Client: Which surface does this minibinder cover on its target, an aspartyl/asparaginyl beta-hydroxylase domain-containing protein from Pseudomonas?

Target: MTEHVNNGGEYGWLWGWGDNDQLMTNWTQYALMVYDQPVPYAQEKMPRTLELLSNTPGIKLCALLRLEPNAFLGTHSHGGTWEEGLLHMQLTIDAPTEQNYNYLNVNGQFSQSVNGNLVVFDGSLDHFAVNASNGVRTVMYVEFYREQHMVDQA

Starting binder: QKKKSKKATAEVEGEDGKKMKITVFLDEDDDDDDDEVILKILAKFLYGLFDSFDYDAFREMFGDNFDDFFDLFGSIDDLLDLFEDLLDDFND

This is the structural model for those sequences.
């Protein structure tokens, strides 16, 4: 349920990035934690989730990412993320249960976004996402540090 | 230039036939000596998420079907076993 979408983040949902070299359409994000800092409106709405994120060392970023029907996030990669010590995770939390044509592609290989499915990947690999369904798809997206000594110091 | 990558997948099935599928995509050259740390971090995060999630807020956003997926794991040891199987696929 997306009650509001605005450019200022007042209600938590923001239209996604759409003006770089990659084609990206009709996606929104609800940020929970950015650069190890909880987002205030998320803290009020999801206090237990924010407590988990704050108490789980090594979480750099967490957001809900939503693709509207017939939307996509074009091929991209995050240079340097592996060297920084990061992995990327997507947990599908809401996708159509019938005629679900939602996919994440990592380096040419597809994984269908089905409720409860988890994908963990090296973010430096090229990846894209597509929602060719008639319903909205939402994932929880996490960037986290994979090395114990970095986690212990965070 | 297209990098080579490796993929591993594991599944857990609950009592009602629901499944959680976990897929890991790594660069073929990603350092294998980090695999144990990766396993520990993923298991710690997923167990915490399944144990302490804001089910009321997410049910309000997404409906009742969401929270059935978080009943699949009985302990962190189940998650560690699952991730060990995934890492074995990378290292065979």
């Amino acid at each position: 349920m997306t009650e509001h979408v605005n450019n200022g983040g007042e209600y938590g949902w923001l239209w996604g990035w759409g003006d770089n070299d990659q084609l990206m359409t009709n996606w929104t994000q609800y940020a929970l934690m950015v650069y190890d800092q909880p987002v205030p409106y998320a803290q009020e709405k999801m206090p237990r989730t924010l407590e988990l994120l704050s108490n789980t060392p090594g979480i750099k970023l967490c957001a809900l990412l939503r693709l509207e029907p017939n939307a996509f996030l074009g091929t991209h990669s995050h240079g340097g993320t592996w060297e920084e010590g990061l992995l990327h995770m997507q947990l599908t939390i809401d996708a159509p249960t019938e005629q679900n044509y939602n996919y994440l592609n990592v380096n040419g290989q597809f994984s269908q976004s089905v409720n409860g499915n988890l994908v963990v990947f090296d973010g430096s690999l090229d990846h894209f996402a597509v929602n060719a369904s008639n319903g909205v798809r939402t994932v929880m997206y996490v960037e986290f540090y994979r090395e114990q000594h970095m986690v212990d110091q965070a | 230039q297209k990098k080579k990558s490796k993929k591993a997948t594991a599944e857990v099935e609950g009592e009602d036939g629901k499944k959680m599928k976990i897929t890991v995509f790594l660069d073929e050259d990603d350092d294998d000596d980090d695999d144990e740390v990766i396993l520990k971090i993923l298991a710690k995060f997923l167990y915490g998420l399944f144990d302490s999630f804001d089910y009321d807020a997410f049910r309000e956003m997404f409906g009742d079907n969401f929270d059935d997926f978080f009943d699949l794991f009985g302990s962190i040891d189940d998650l560690l076993d699952l991730f060990e199987d995934l890492l074995d696929d990378f290292n065979d």

Consultant: It pairs a strand with the target's Leu118 to Asp122 and lays helices over the neighbouring, largely hydrophobic surface. Every structure and binding verdict here is computed, not measured. Each mutant is compared with the parent sequence, the best binder so far.

Client: What do the binder substitutions Lys2→Arg, Lys19→Phe and Leu42→Phe do?

Consultant: They are predicted to weaken binding. Phe42, in the first helix, adds target Met89 to its partners Val120 and Phe144, Arg2 moves against target Asn107, and position 19 stays peripheral. These contacts don't explain the decline.

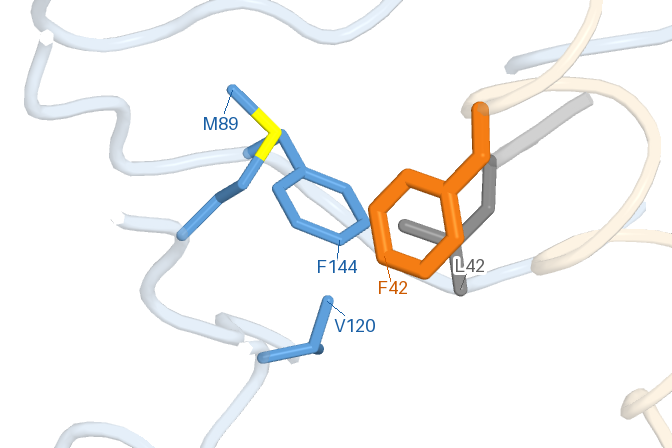
Leu42→Phe beside target Met89, Val120 and Phe144, with the old side chain gray, the new orange and the target blue. Each close-up shows one of several predicted models, with close polar atoms joined by dashes; the text goes by what most predictions agree on, which may be fewer bonds.

Client: And Phe25→Pro?

Consultant: It is predicted to be severely damaging, and no reliable bound arrangement emerges. Phe25 hydrogen-bonds through its backbone to target Val120 and Asp122. Proline lacks an amide hydrogen, so it probably disrupts that strand pairing.

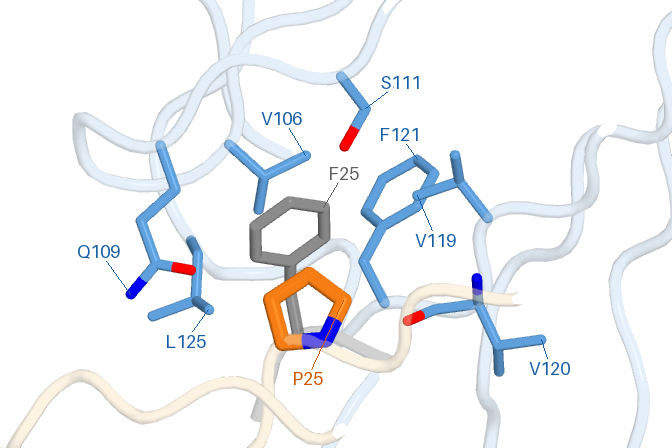
Phe25→Pro near target Val106, Val120 and Phe121.

Client: What about Phe45→Ala, Phe58→Leu and Phe66→Gly?

Consultant: Predicted binding is reduced. Ala45 gives up the first helix's packing against target Leu53, Ile59, Met89 and Val142. In the later helices, Leu58 only grazes target Met46 and Gly66 leaves Ile93. Lost hydrophobic burial is the likely cause.

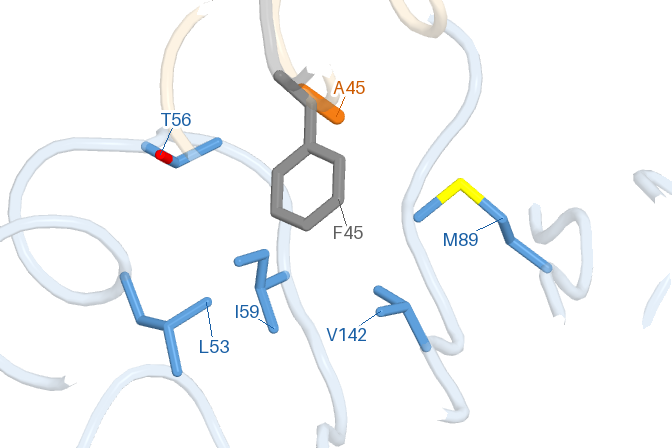
Phe45→Ala among target Leu53, Ile59, Met89 and Val142.

Client: Phe69→Met, in the third helix?

Consultant: That is predicted to be tolerated, and the parent sequence stays. Methionine keeps the contact with target Gly116 and adds Asn115, suggesting a ring is not essential here.

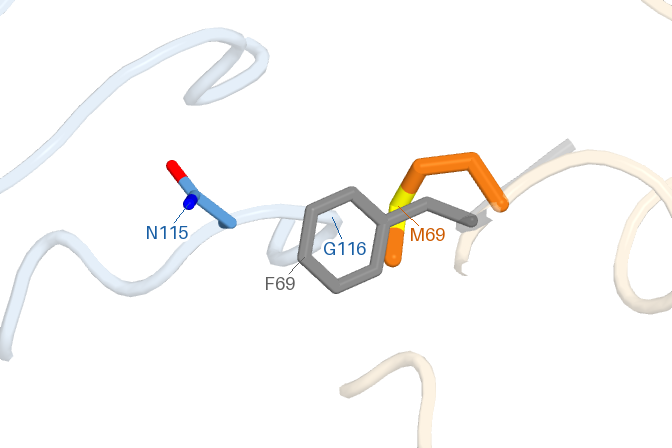
Phe69→Met beside target Asn115 and Gly116.

Client: How do Lys21→Ser, Thr23→Trp, Asp34→His and Met61→Val fare?

Consultant: This mutant is predicted to impair binding. Strand pairing persists, and Trp23 adds packing on target Ser111 and Val119. However, His34 trades a salt bridge to target Arg146 for hydrogen bonds, and Val61 leaves target Met46. No single culprit can be identified.

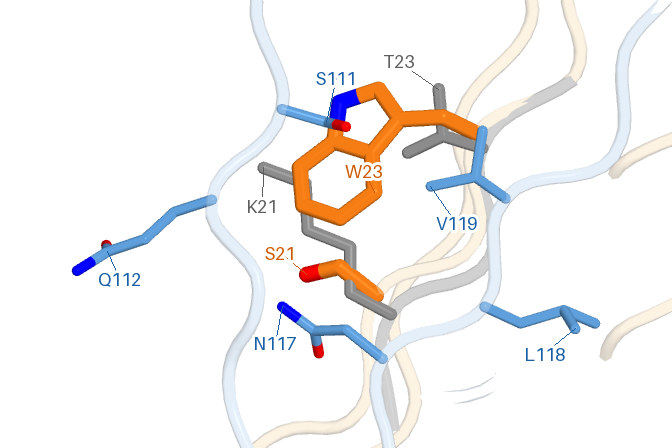
Thr23→Trp and Lys21→Ser along target Ser111, Asn117, Leu118 and Val119.

Client: And Met20→Ser, Phe58→Met and Phe66→Thr?

Consultant: Predicted binding is essentially unchanged, so they are not kept. Ser20 leaves target Leu118, Thr66 leaves Ile93, and Met58 retains only Met46. The lost packing seems dispensable, which shifts suspicion in the earlier Phe45→Ala mutant toward position 45.

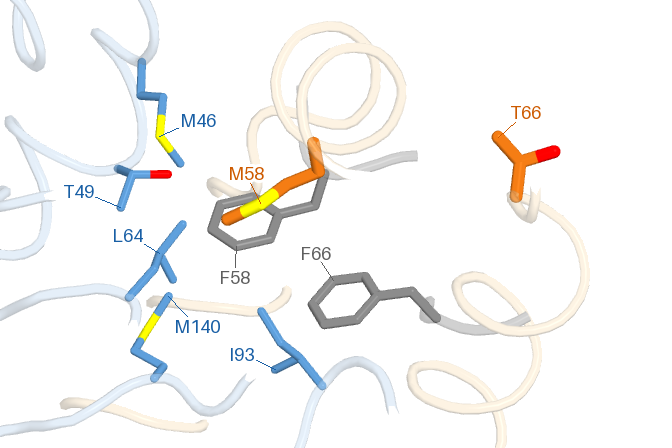
Phe58→Met and Phe66→Thr near target Met46, Leu64, Ile93 and Met140.

Client: What does Ile41→Phe do?

Consultant: It is predicted to strengthen binding and joins the parent sequence. In the first helix, isoleucine lies against target Phe144, Arg146, Glu147 and Val151. The ring keeps Phe144 but turns toward Thr56, Ile59 and Val142, probably filling more of the hydrophobic patch that binder Phe45 occupies.

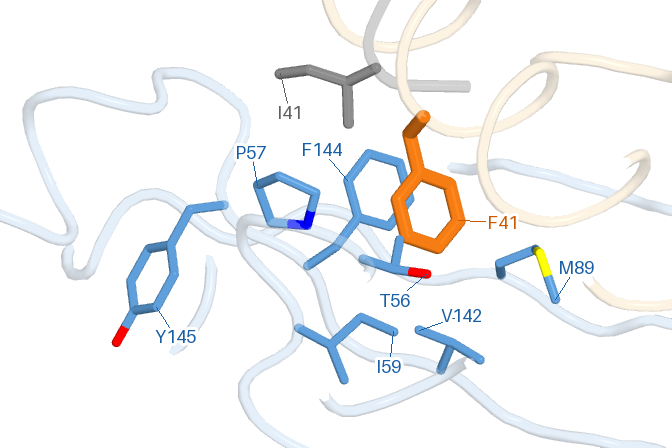
Ile41→Phe among target Thr56, Ile59, Val142 and Phe144.

Client: Phe25→Ile, Asp27→Asn, Val37→Ala and Leu72→Ile?

Consultant: Together they are predicted to be advantageous, and all are carried forward. Asn27 removes a negative charge near target Asp122 and rests on Trp82. Ile25 packs less widely but preserves strand pairing, Ala37 keeps target Arg146, and Ile72 settles on Gly116. Reduced repulsion is plausible, though no substitution is isolated.

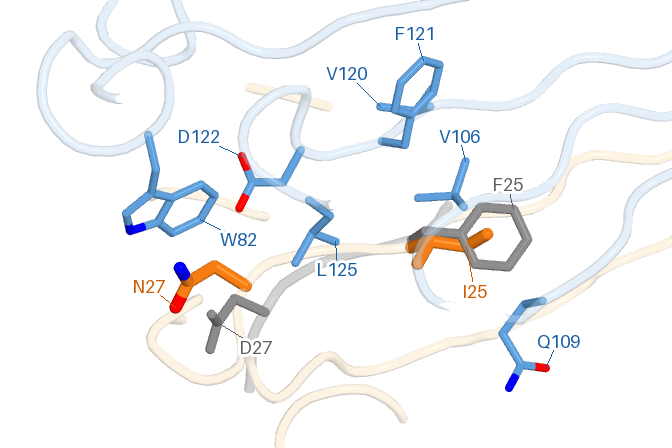
Phe25→Ile and Asp27→Asn near target Trp82, Val106 and Asp122.

Client: What about Ile22→Val, Asp34→Glu and Asp51→Glu?

Consultant: These conservative changes are predicted to be tolerated, and none is adopted. Positions 22, 34 and 51 keep their respective target partners, Leu118, Arg146 and Arg48, although Glu34 also nears the like-charged Glu147.

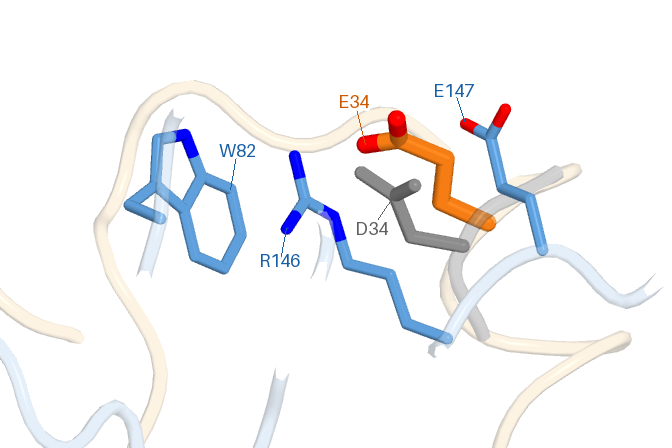
Asp34→Glu near target Trp82, Arg146 and Glu147.

Client: And Asp51→Glu with Phe53→Leu and Asp78→Asn?

Consultant: Predicted binding holds level, as does the parent sequence. Glu51 loses a backbone hydrogen bond to target Arg48, and Leu53, in a loop, leaves target Met140, so neither contact looks essential. Position 78 remains outside the interface.

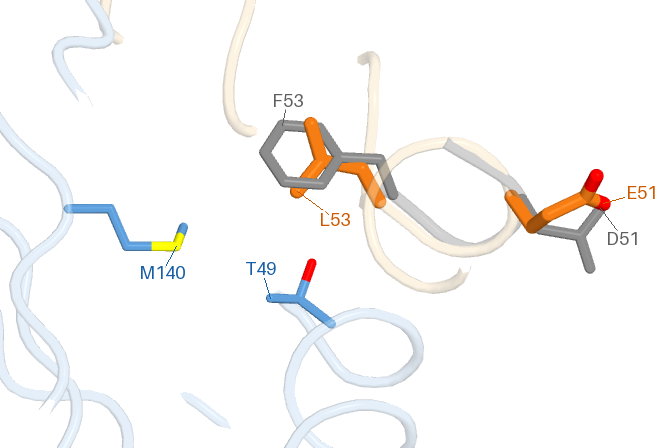
Phe53→Leu and Asp51→Glu near target Thr49 and Met140.

Client: How about Thr23→Ser, Asn27→His and Phe58→Leu?

Consultant: They are predicted to be damaging. Ser23 maintains strand pairing and His27 gains a hydrogen bond to target Asp122, while Leu58 loses Leu64 and Met140. The tolerated Met58 loses those too, so the contacts leave the cause unclear.

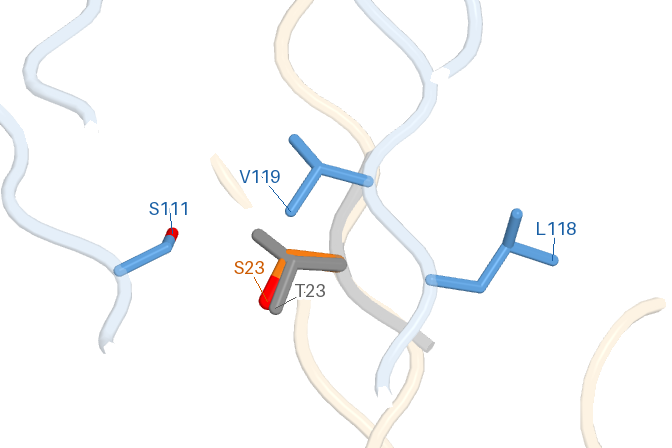
Thr23→Ser beside target Ser111, Leu118 and Val119.

Client: Ile25→Met, Phe45→Leu, Ser52→Lys and Phe69→Val?

Consultant: Predicted binding is reduced. Met25 still pairs with the target strand and Lys52 stays marginal, but Leu45 retains only target Met89, and Val69 only Ile93. The smaller side chains probably leave hydrophobic surface uncovered.

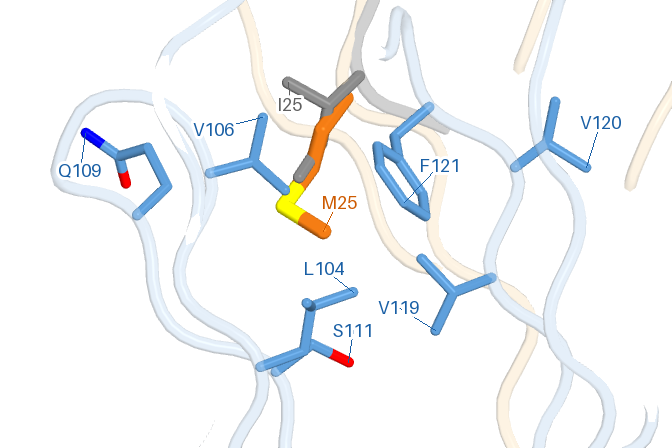
Ile25→Met near target Val106, Gln109 and Val120.

Client: What follows from Val24→Ile, Leu49→Lys, Phe62→Met and Ile72→Leu?

Consultant: They are predicted to impair binding sharply. Lys49 loses target Leu52 and Met140, Met62 loses Ile93, Asp94 and Thr138, Leu72 leaves Gly116, and Ile24 slips from Val120. A charge facing hydrophobic residues at position 49 may contribute, but the contact losses are widespread.

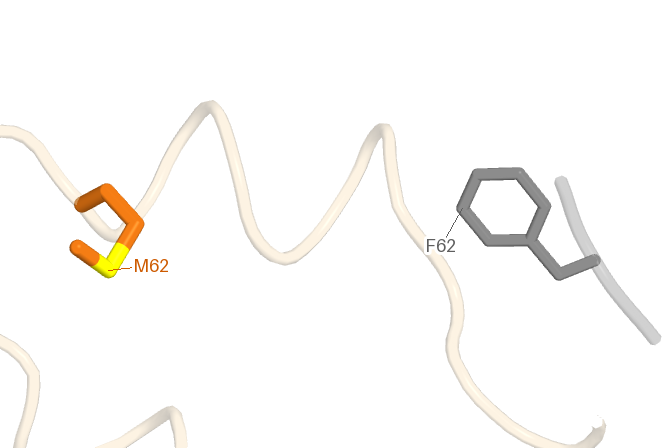
Phe62→Met with the old binder overlaid on the new pose, where no target residue is near enough to draw.

Client: And Asp34→Glu alone?

Consultant: It is predicted to be tolerated, without displacing the parent sequence. Here the longer side chain loses the salt bridge to target Arg146 and approaches Glu147, suggesting that bridge contributes little.

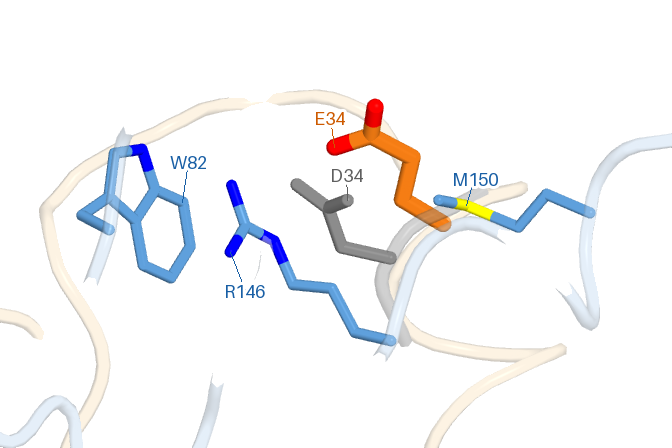
Asp34→Glu near target Trp82, Arg146 and Met150.

Client: What about Asp34→Ala, Leu49→Val, Ser52→Met and Phe53→Met?

Consultant: This set is predicted to weaken binding. Ala34 loses target Arg146, Val49 and Met53 both lose Met140, and binder Met52 makes only glancing contact. Since tolerated mutants also lose those contacts at 34 and 53, shortening Leu49 is a suspect.

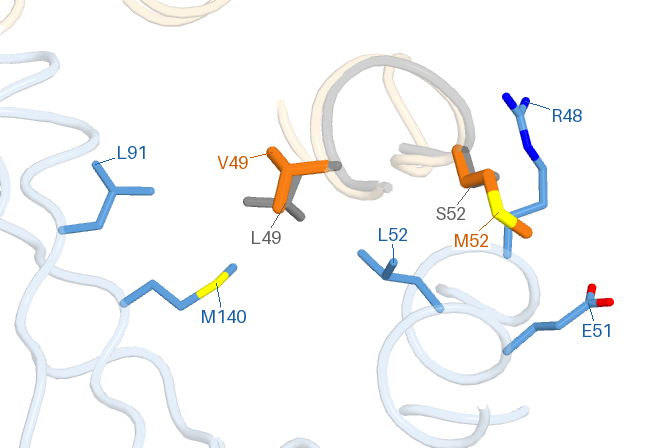
Leu49→Val and Ser52→Met near target Arg48, Leu52 and Met140.

Client: Lys3→Arg, Ser5→Lys, Phe45→Tyr and Phe62→Tyr?

Consultant: The combination is predicted to be damaging. Arg3 and Lys5 lose hydrogen bonds to target Asn107, and Tyr62 loses Thr138. Tyr45 keeps target Met89 but leaves Leu53, Ile59, Met140 and Val142, perhaps because its hydroxyl suits that nonpolar patch poorly.

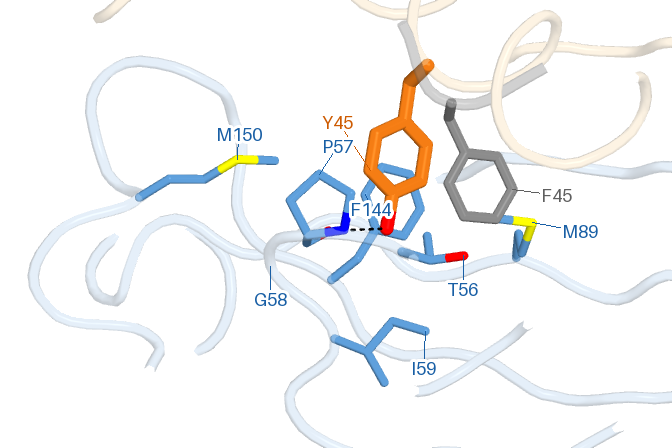
Phe45→Tyr near target Thr56, Ile59 and Met89, with the old binder overlaid on the new pose.

Client: And Asp30→Ser, Asp34→Glu and Lys44→Asp?

Consultant: They are predicted to improve binding and are kept. Ser30, in a loop, still rests on target Trp82, Glu34 bridges to Arg146, and Asp44 gives up lysine's contacts with Thr56 and Pro57. Glu34 alone makes no predicted difference, which points toward the other substitutions. Removing a negative charge near target Asp122 may help, but the contacts don't settle it.

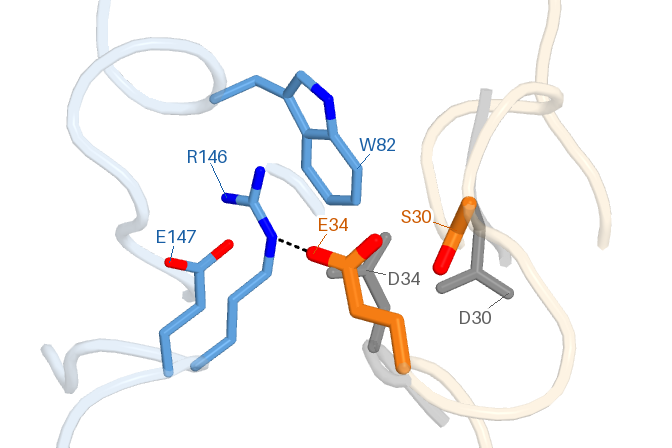
Asp34→Glu and Asp30→Ser near target Trp82, Arg146 and Glu147.

Client: Which design is best overall?

Consultant: That mutant, which carries Ile25, Asn27, Ser30, Glu34, Ala37, Phe41, Asp44 and Ile72. Its interface is confidently modelled, and its predicted binding is far better than the starting binder's.

Final binder: QKKKSKKATAEVEGEDGKKMKITVILNEDSDDDEDEAILKFLADFLYGLFDSFDYDAFREMFGDNFDDFFDIFGSIDDLLDLFEDLLDDFND

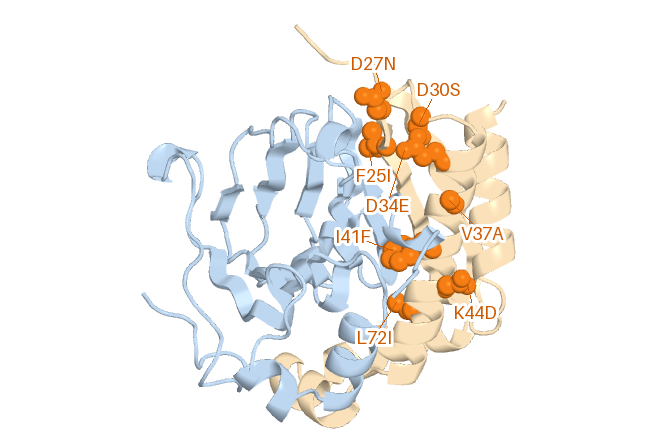
The final complex, with the target pale blue, the binder pale orange and side chains that differ from the start as orange spheres.

Client: So what does this target want from a binder?

Consultant: The predictions favor an unbroken strand at binder positions 21 to 25, paired with target Leu118 to Asp122, with a hydrophobic side chain such as isoleucine at 25 and no proline there. They also favor phenylalanine at 41, the only gain traced to a single substitution, facing the patch around target Phe144.

Grouped substitutions give less certain support to Phe45 against target Ile59, Met89 and Val142, Leu49 against target Leu52 and Met140, and Phe62 against target Ile93. Neutral polar residues at 27 and 30 appear to suit the area around target Trp82 and Asp122. Positions 34, 53, 58, 66 and 69 accept some variation. The predictions argue against shrinking or adding polarity to 45 and 49, and against crowding target Asp122 with negative charge.